A minibinder for a bacterial cyclic nucleotide-binding domain protein

The target was a cyclic nucleotide-binding domain protein from bacteria, possibly a single domain of a longer chain. Its site comprised a long helical stretch near the C-terminus, a short neighbouring helix, and adjoining strands and loops.

Target sequence: MFNFKKRENDQWSKTMFKRKFVEILSETKVFQGMTREELKTISKHCKRINFEKGEVLIGIDQEPPGFFIVIHGRLKVMLPQHVAGRKEQRISAVNLNVLHEGDCFGEYSLIEKTRTTASVVAEEPGEALKIPSADFDRVLADDRMAKIIYQNILQILIKRLRKKESELDLVLLAA

Starting binder: RSEEEREKIRKALDTFYDLLDNGNFDSDDDDSDDGDDDDDDQFLAIFRSAFRTLRKVFNDSEYLLFLLFAV

In silico complex, binder last:
Amino acid sequence: MFNFKKRENDQWSKTMFKRKFVEILSETKVFQGMTREELKTISKHCKRINFEKGEVLIGIDQEPPGFFIVIHGRLKVMLPQHVAGRKEQRISAVNLNVLHEGDCFGEYSLIEKTRTTASVVAEEPGEALKIPSADFDRVLADDRMAKIIYQNILQILIKRLRKKESELDLVLLAA
Amino acid sequence: RSEEEREKIRKALDTFYDLLDNGNFDSDDDDSDDGDDDDDDQFLAIFRSAFRTLRKVFNDSEYLLFLLFAV
């Protein structure tokens, strides 16, 4: 079977790839509210990485490698197995840990300056944007960019907590 | 169990709203910053306080669940 799209990507990737970086960043919730010039500055720190099925992008208990945005493909967040089987079975969270196009990962260990607590493993071939740790720290050194990033991350956390609260409200009403 | 988990989530939300409401997040008066405080130090402290709250409110299994969703 012939994959026509892959050949076209090889021929045109330089031009579309550059434009896609700023556009991908502009659509990423963590950077929402940044100016076009700020997104261009951040895009200079971005690297395109390709991954294959089964490739480990972030290993457990490592120095945080950087901030990532999924361009396409799927990845799983994997947690260590360690405690009573009931908890580990729930935490294995196979249904809770899938990263899709536009999702971000790796930022929490970078900001907290801690070792990674989970691994990220590709489920299929794909691509991601990476901002290496040192470059992400340079972005955070800009006061306006840091404020935007922290505000957006806090809002993402609030939204996830409210969603979980709503799900639990439905369970409690059904009881 | 479900009621206990819901109470933990509500407590965490209240803390996050308090952090946002005290002008640390969307304060248009950074002029209260005459104490020589750096704005990025301020927001980093807020972010770390939010994570500390998650760890206090949730035990090991529930804390890990929120970390997963925070990716």

All structures and binding effects here were computed, making them plausible estimates rather than measurements. Each round mutated the best binder so far, called the parent sequence. The 71-residue starting design had no reliable placement on the target.

Round one changed Glu3 to Arg and Ile9 to Leu in the binder's first helix, and was predicted to bind worse. Neither version docked convincingly, so contacts offered no explanation.

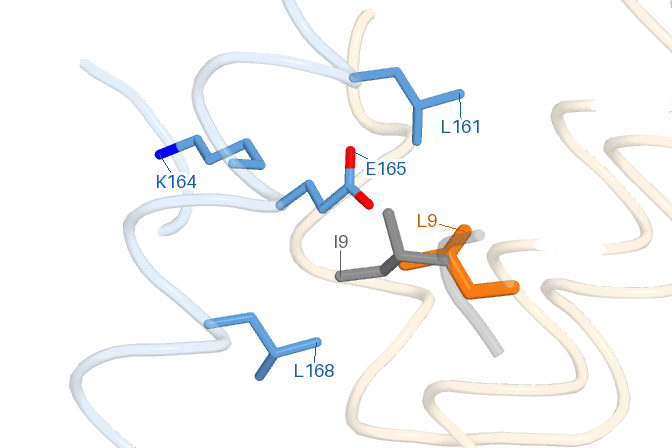
Ile9 to Leu near target Leu161, Lys164 and Glu165, with the old side chain gray, the new one orange and target residues blue. The close-ups each come from a single predicted structure, whose polar contacts are dashed; the description keeps to bonds found in a majority of the models.

Round two combined Leu13 to Lys, Phe25 to Ala, Leu44 to Ile and Phe47 to Met. Predicted binding was worse. The mutations reduced hydrophobic bulk overall, but the binder's position remained too uncertain to identify a cause.

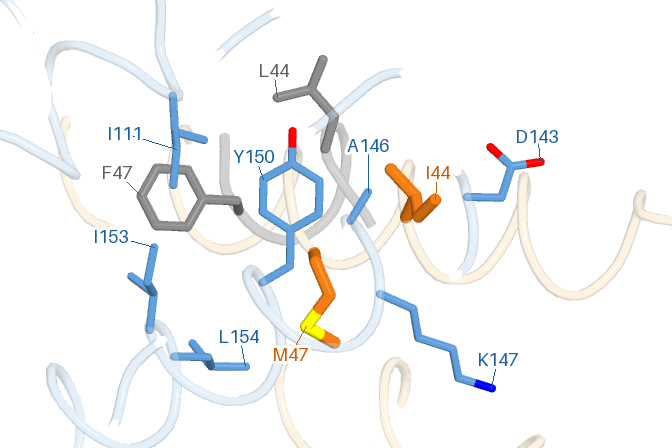
Phe47 to Met and Leu44 to Ile near target Ala146, Tyr150 and Leu154.

In round three, Arg10 to Leu and Asp39 to Thr were also predicted to bind worse. Removing a charge from each of the first two helices produced no settled pose, and the starting design remained the parent.

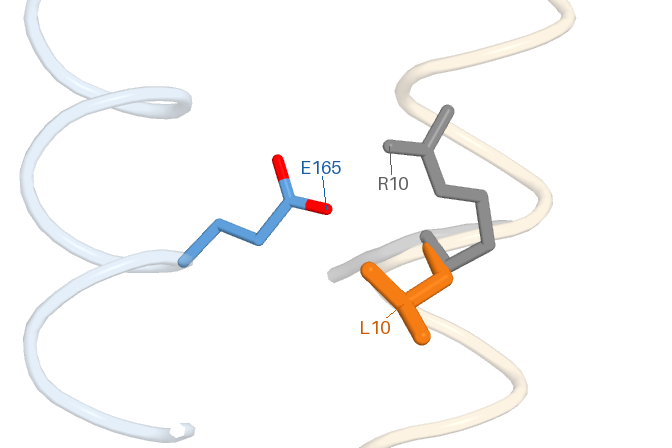
Arg10 to Leu near target Glu165.

Round four introduced Ser2 to Asp, Tyr17 to Glu, Leu44 to Ile and Phe66 to Val, and was predicted to bind better. A defined interface appeared, involving all three binder helices. In the first, Asp2 lay against target Leu168 and Glu17 formed a salt bridge with target Arg162. In the second, Ile44 met target Ala146 and Tyr150. In the third, Val66 nestled against target Leu79, Leu96 and Ala118, a hydrophobic patch that perhaps suited a compact side chain. No mutation could be credited alone, and all four entered the parent sequence.

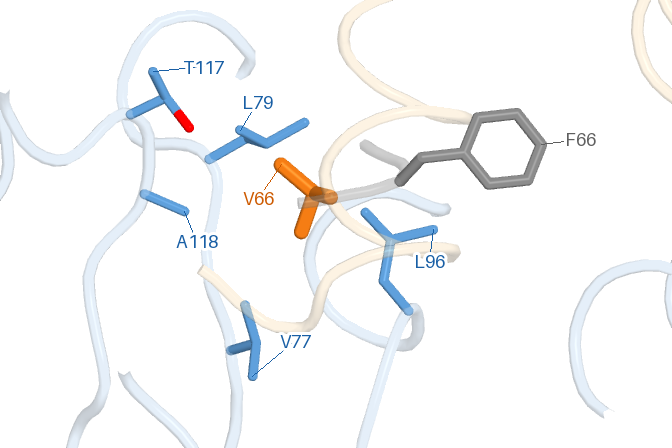
Phe66 to Val near target Leu79, Leu96 and Ala118, with the old binder laid onto the new pose.

Round five tried Glu3 to Gln, Leu19 to His, Phe47 to Leu and Tyr63 to Glu, with worse predicted binding. In the parent, these positions touched target Leu172, Leu154, the Tyr150 and Leu154 pair, and Leu96, respectively. The variant no longer docked reliably, possibly because both residues covering Leu154 had become less suited to it, one more polar and one smaller.

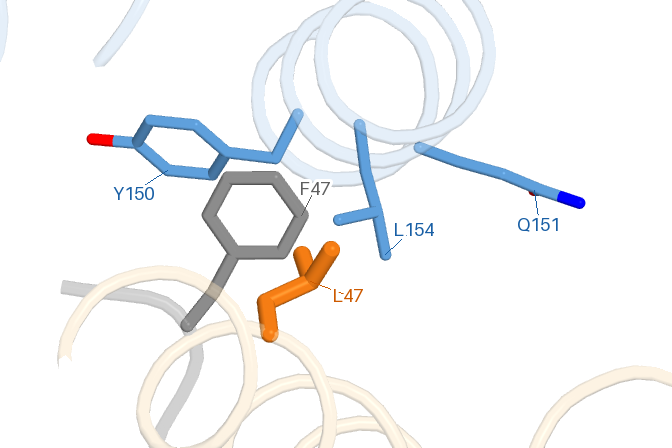
Phe47 to Leu near target Tyr150, Gln151 and Leu154.

Round six, Glu62 to Lys with Leu64 to Tyr, was predicted to bind far worse, and the pose became uncertain. Glu62 had made no lasting contact, whereas Leu64 had rested on target Lys164. The charge reversal or the larger ring may have disturbed the third helix's fit.

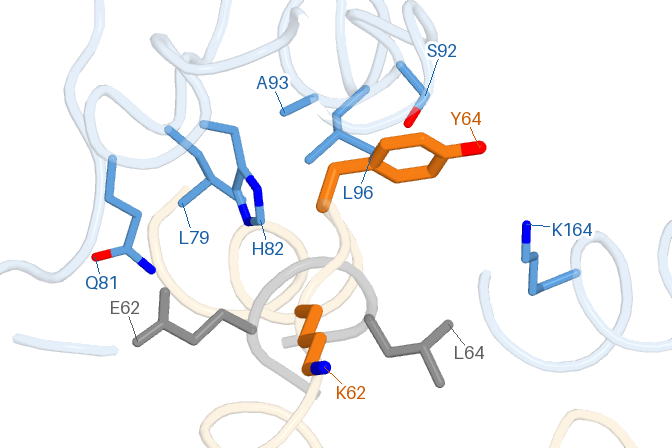
Leu64 to Tyr and Glu62 to Lys near target Leu79, Leu96 and Lys164, with the variant laid onto the earlier pose.

Round seven paired Asp41 to Arg with Phe69 to Leu and was predicted to bind far better. Asp41 had sat close to target Asp143, and arginine turned that like-charge encounter into a salt bridge, a plausible source of the gain. Leu69 kept the phenylalanine's contact with target Tyr108 but lost Leu157. Binder Ile44 additionally reached target Lys147, while Val71 left target Ile58, Ala118 and Val120 for Arg160. Both mutations were kept.

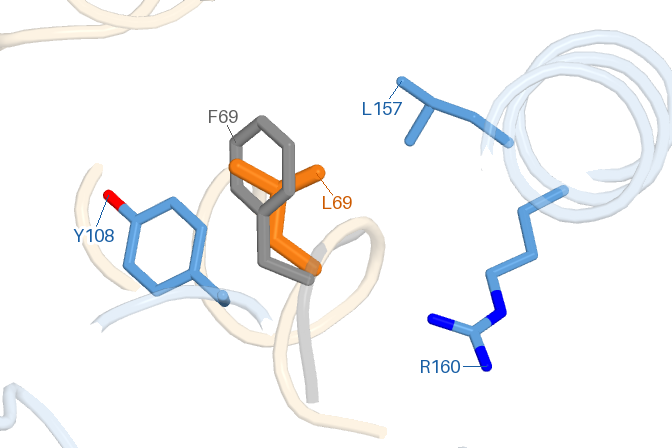
Phe69 to Leu near target Tyr108, Leu157 and Arg160.

With Phe47 to Tyr and Phe51 to Gly, round eight was predicted to bind far worse. Tyr47 retained target Tyr150 but lost Leu154. Phe51 had covered target Tyr108, Glu112 and Leu157, whereas glycine only grazed the first two. Removing that ring probably left a gap, and glycine also tends to weaken helices.

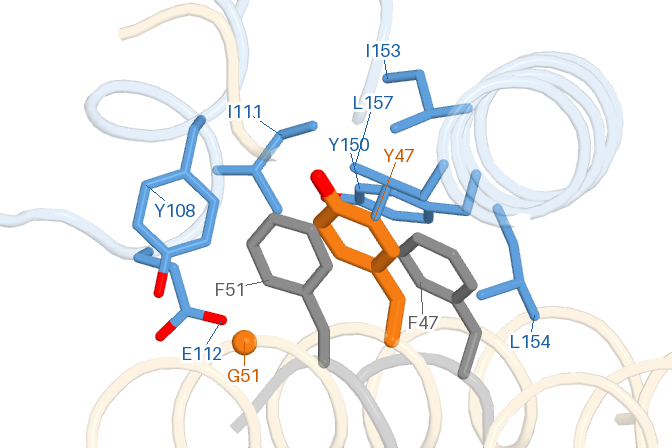
Phe47 to Tyr and Phe51 to Gly near target Tyr108, Tyr150, Leu154 and Leu157.

Round nine made Glu3 to Leu, Ala12 to Pro, Asp40 to Glu and Ser61 to Ala. Predicted binding was far worse, with no dependable pose. Previously, Glu3 had touched target Leu172, Ala12 had brushed Leu161 and Asp40 had paired with Lys147, while Ser61 lacked a steady partner. Proline within the first helix was a likely culprit, since it interrupts backbone hydrogen bonding.

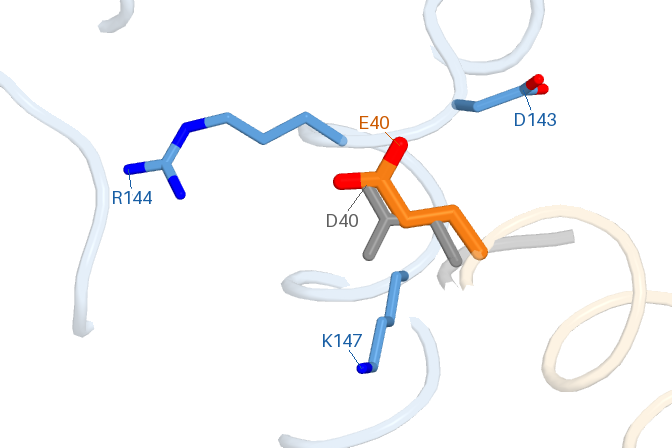
Asp40 to Glu near target Asp143, Arg144 and Lys147.

Round ten brought Asp2 to Glu, Arg6 to Gln, Glu62 to Gln and Leu69 to Pro, and was likewise predicted to bind far worse. Arg6 had formed salt bridges with target Glu165 and Asp169, which neutral glutamine could not reproduce. Proline may also have distorted the third helix where Leu69 had met target Tyr108. The variant's placement was too uncertain to separate these possibilities.

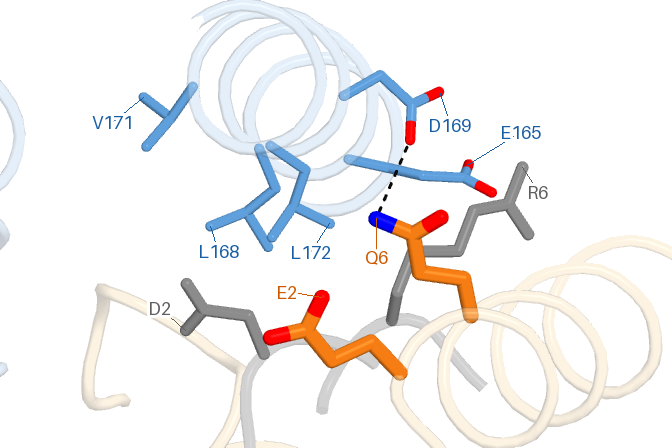
Arg6 to Gln and Asp2 to Glu near target Glu165, Asp169 and Leu172.

In round eleven, Glu3 to Pro and Glu5 to Phe gave far worse predicted binding. Phe5 pressed against target Leu168, which Glu5 had only skimmed. However, positions 3 and 6 both lost target Leu172, and Leu13 lost target Glu165. The new hydrophobic contact apparently could not compensate for a less well seated first helix.

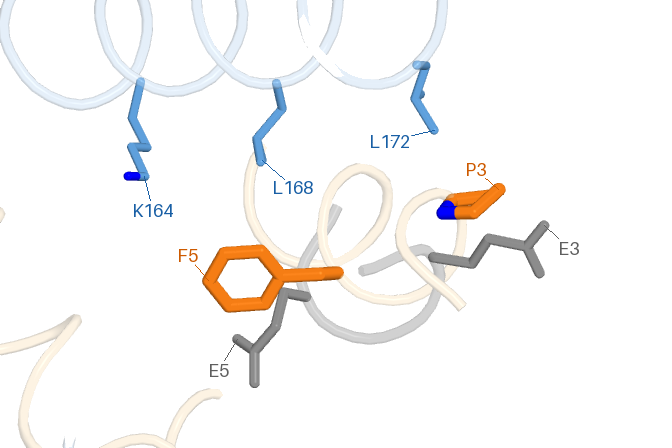
Glu5 to Phe and Glu3 to Pro near target Lys164, Leu168 and Leu172.

Round twelve combined Glu3 to Leu, Phe16 to Leu, Glu17 to Gln and Ile44 to Val, and was predicted to bind worse. Leu3 preserved the contact with target Leu172, but the other mutations thinned the interface. Leu16 kept target Leu154 and Ile158 while losing Leu157 and Leu161. Gln17 offered target Arg162 a hydrogen bond in place of a salt bridge, and Val44 no longer reached target Asp143 or Lys147.

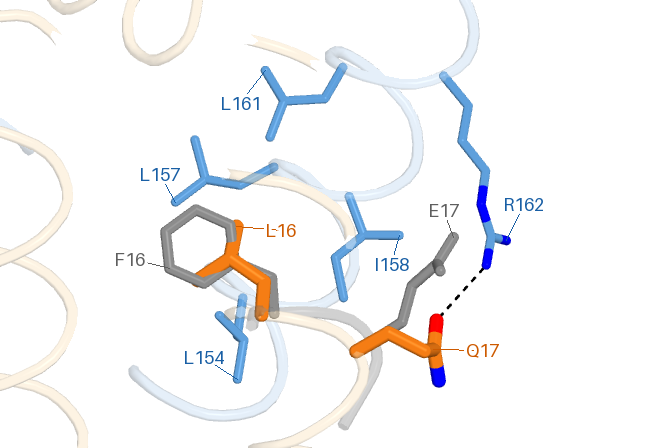
Phe16 to Leu and Glu17 to Gln near target Leu157, Ile158, Leu161 and Arg162.

Round thirteen, Arg10 to Met and Leu69 to Met, also had worse predicted binding. Position 10 lost its salt bridge to target Glu165, and Met69 merely brushed Tyr108 and nearby target residues where leucine had packed. Binder Arg6 also lost its packing against target Glu165, Leu168 and Leu172, suggesting a loosened first helix.

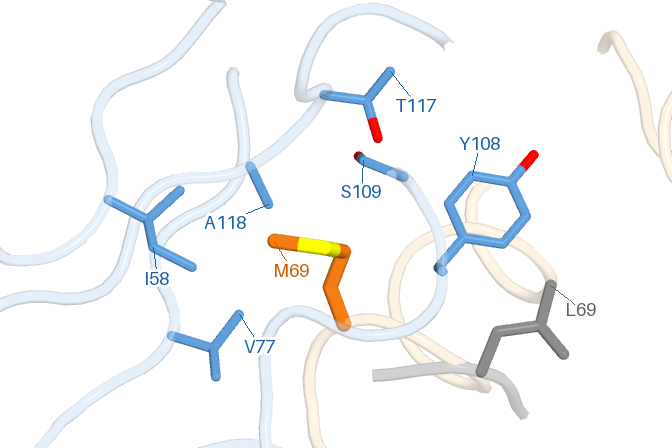
Leu69 to Met near target Val77, Tyr108 and Ala118, with the old binder laid onto the new pose.

Round fourteen changed Arg48 to Lys and Ala70 to Gly, and was predicted to bind better. Lys48 stayed against target Tyr150 but gave up arginine's hydrogen bonds to that residue and the Ile111 backbone. Ala70 had made only glancing contacts, whereas the Gly70 backbone hydrogen-bonded to target Thr117. Binder Val71 left target Arg160, regained Ile58 and formed a backbone hydrogen bond with Gly106, while Leu68 reached target Lys164. Glycine's flexibility may have let the tail settle. Both mutations were carried forward.

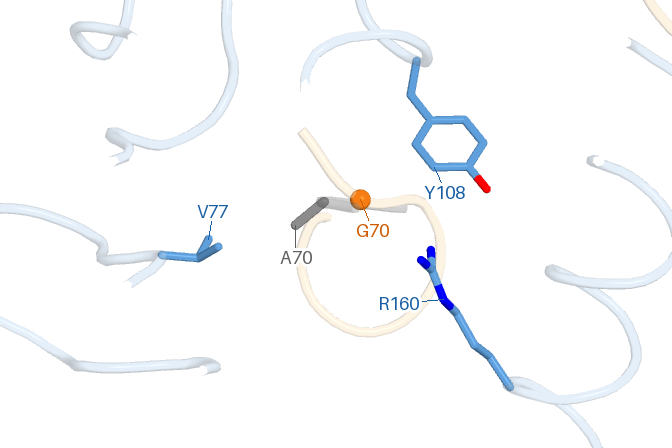
Ala70 to Gly near target Val77, Tyr108 and Arg160.

Round fifteen introduced Asp2 to Asn, Leu20 to Arg, Arg55 to Thr and Tyr63 to Glu. Predicted binding was better. Asn2 touched target Leu172 as well as Leu168. Arg20 kept target Ile158 and exchanged Leu154 for Gln155, although it approached the like-charged Arg162. Thr55 traded a salt bridge with target Glu112 for packing and a hydrogen bond to Tyr108. Glu63 retained target Leu96, added Leu79 and paired with Arg90. That same mutation had appeared in the rejected round five variant, showing how little a group's outcome says about each member. All four joined the parent sequence.

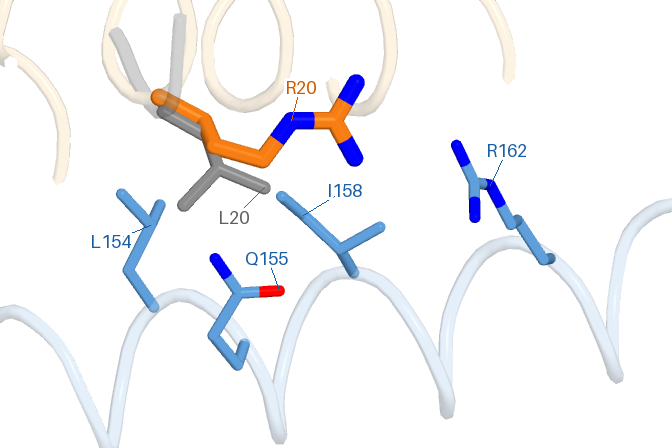
Leu20 to Arg near target Leu154, Gln155, Ile158 and Arg162.

Round sixteen paired Glu3 to Leu with Leu67 to Lys and was predicted to bind far worse. Leu67 had lightly touched target Leu96, Arg160 and Lys164, so lysine may have been repelled by the basic pair. Neither new residue held a steady contact, and the binder shifted. Its second-helix region gained contacts, but Asn2 lost target Leu168 and Ile9 lost target Lys164 and Glu165.

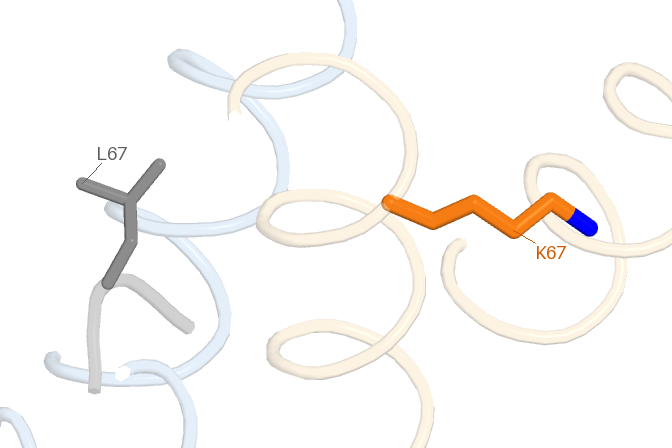
Leu67 to Lys, with the old binder laid onto the new pose and no target residue close enough to draw.

The best design was therefore the round fifteen variant, which had a confidently modelled interface and was predicted to bind far better than the start.

Final binder: RNEEEREKIRKALDTFEDLRDNGNFDSDDDDSDDGDDDDDRQFIAIFKSAFRTLTKVFNDSEELLVLLLGV

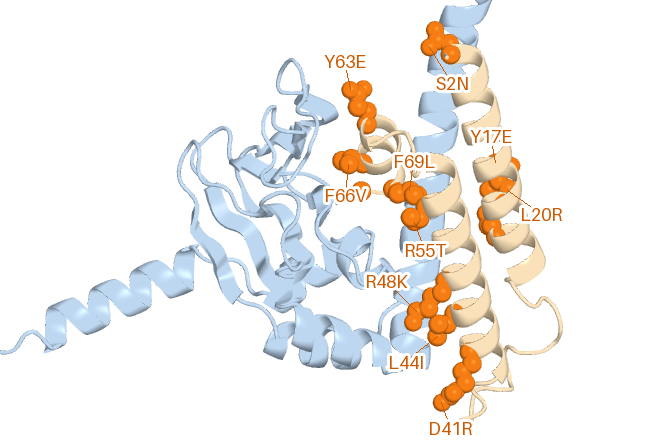
The final complex, with the target pale blue, the binder pale orange and side chains differing from the start as orange spheres.

The predictions favored a hydrophobic core along the target's helical face from Tyr150 to Leu161, extending to Tyr108. Phenylalanines at binder positions 16, 43, 47 and 51 covered it, supported by aliphatic Ile9, Leu13, Leu19, Ile44, Leu68 and Leu69. Near the target's strands, they favored a compact Val66 and a flexible Gly70, with the Val71 backbone hydrogen-bonded to target residues Gly106 through Ser109.

Around this core, the favored design mostly matched opposite charges. Binder Arg6, Arg41 and Arg52 met target Asp169, Asp143 and Glu112, respectively. Binder Glu17 and Asp40 met target Arg162 and Lys147, while Glu62 and Glu63 faced the target's Arg86 and Arg90 loop.

Although every mutation was tested in combination, the predictions argued against shrinking the core phenylalanines at 16, 47 and 51, putting proline or glycine within helices, neutralizing Arg6, Arg10 or Glu17, and placing lysine at 62 or 67 near the target's basic residues.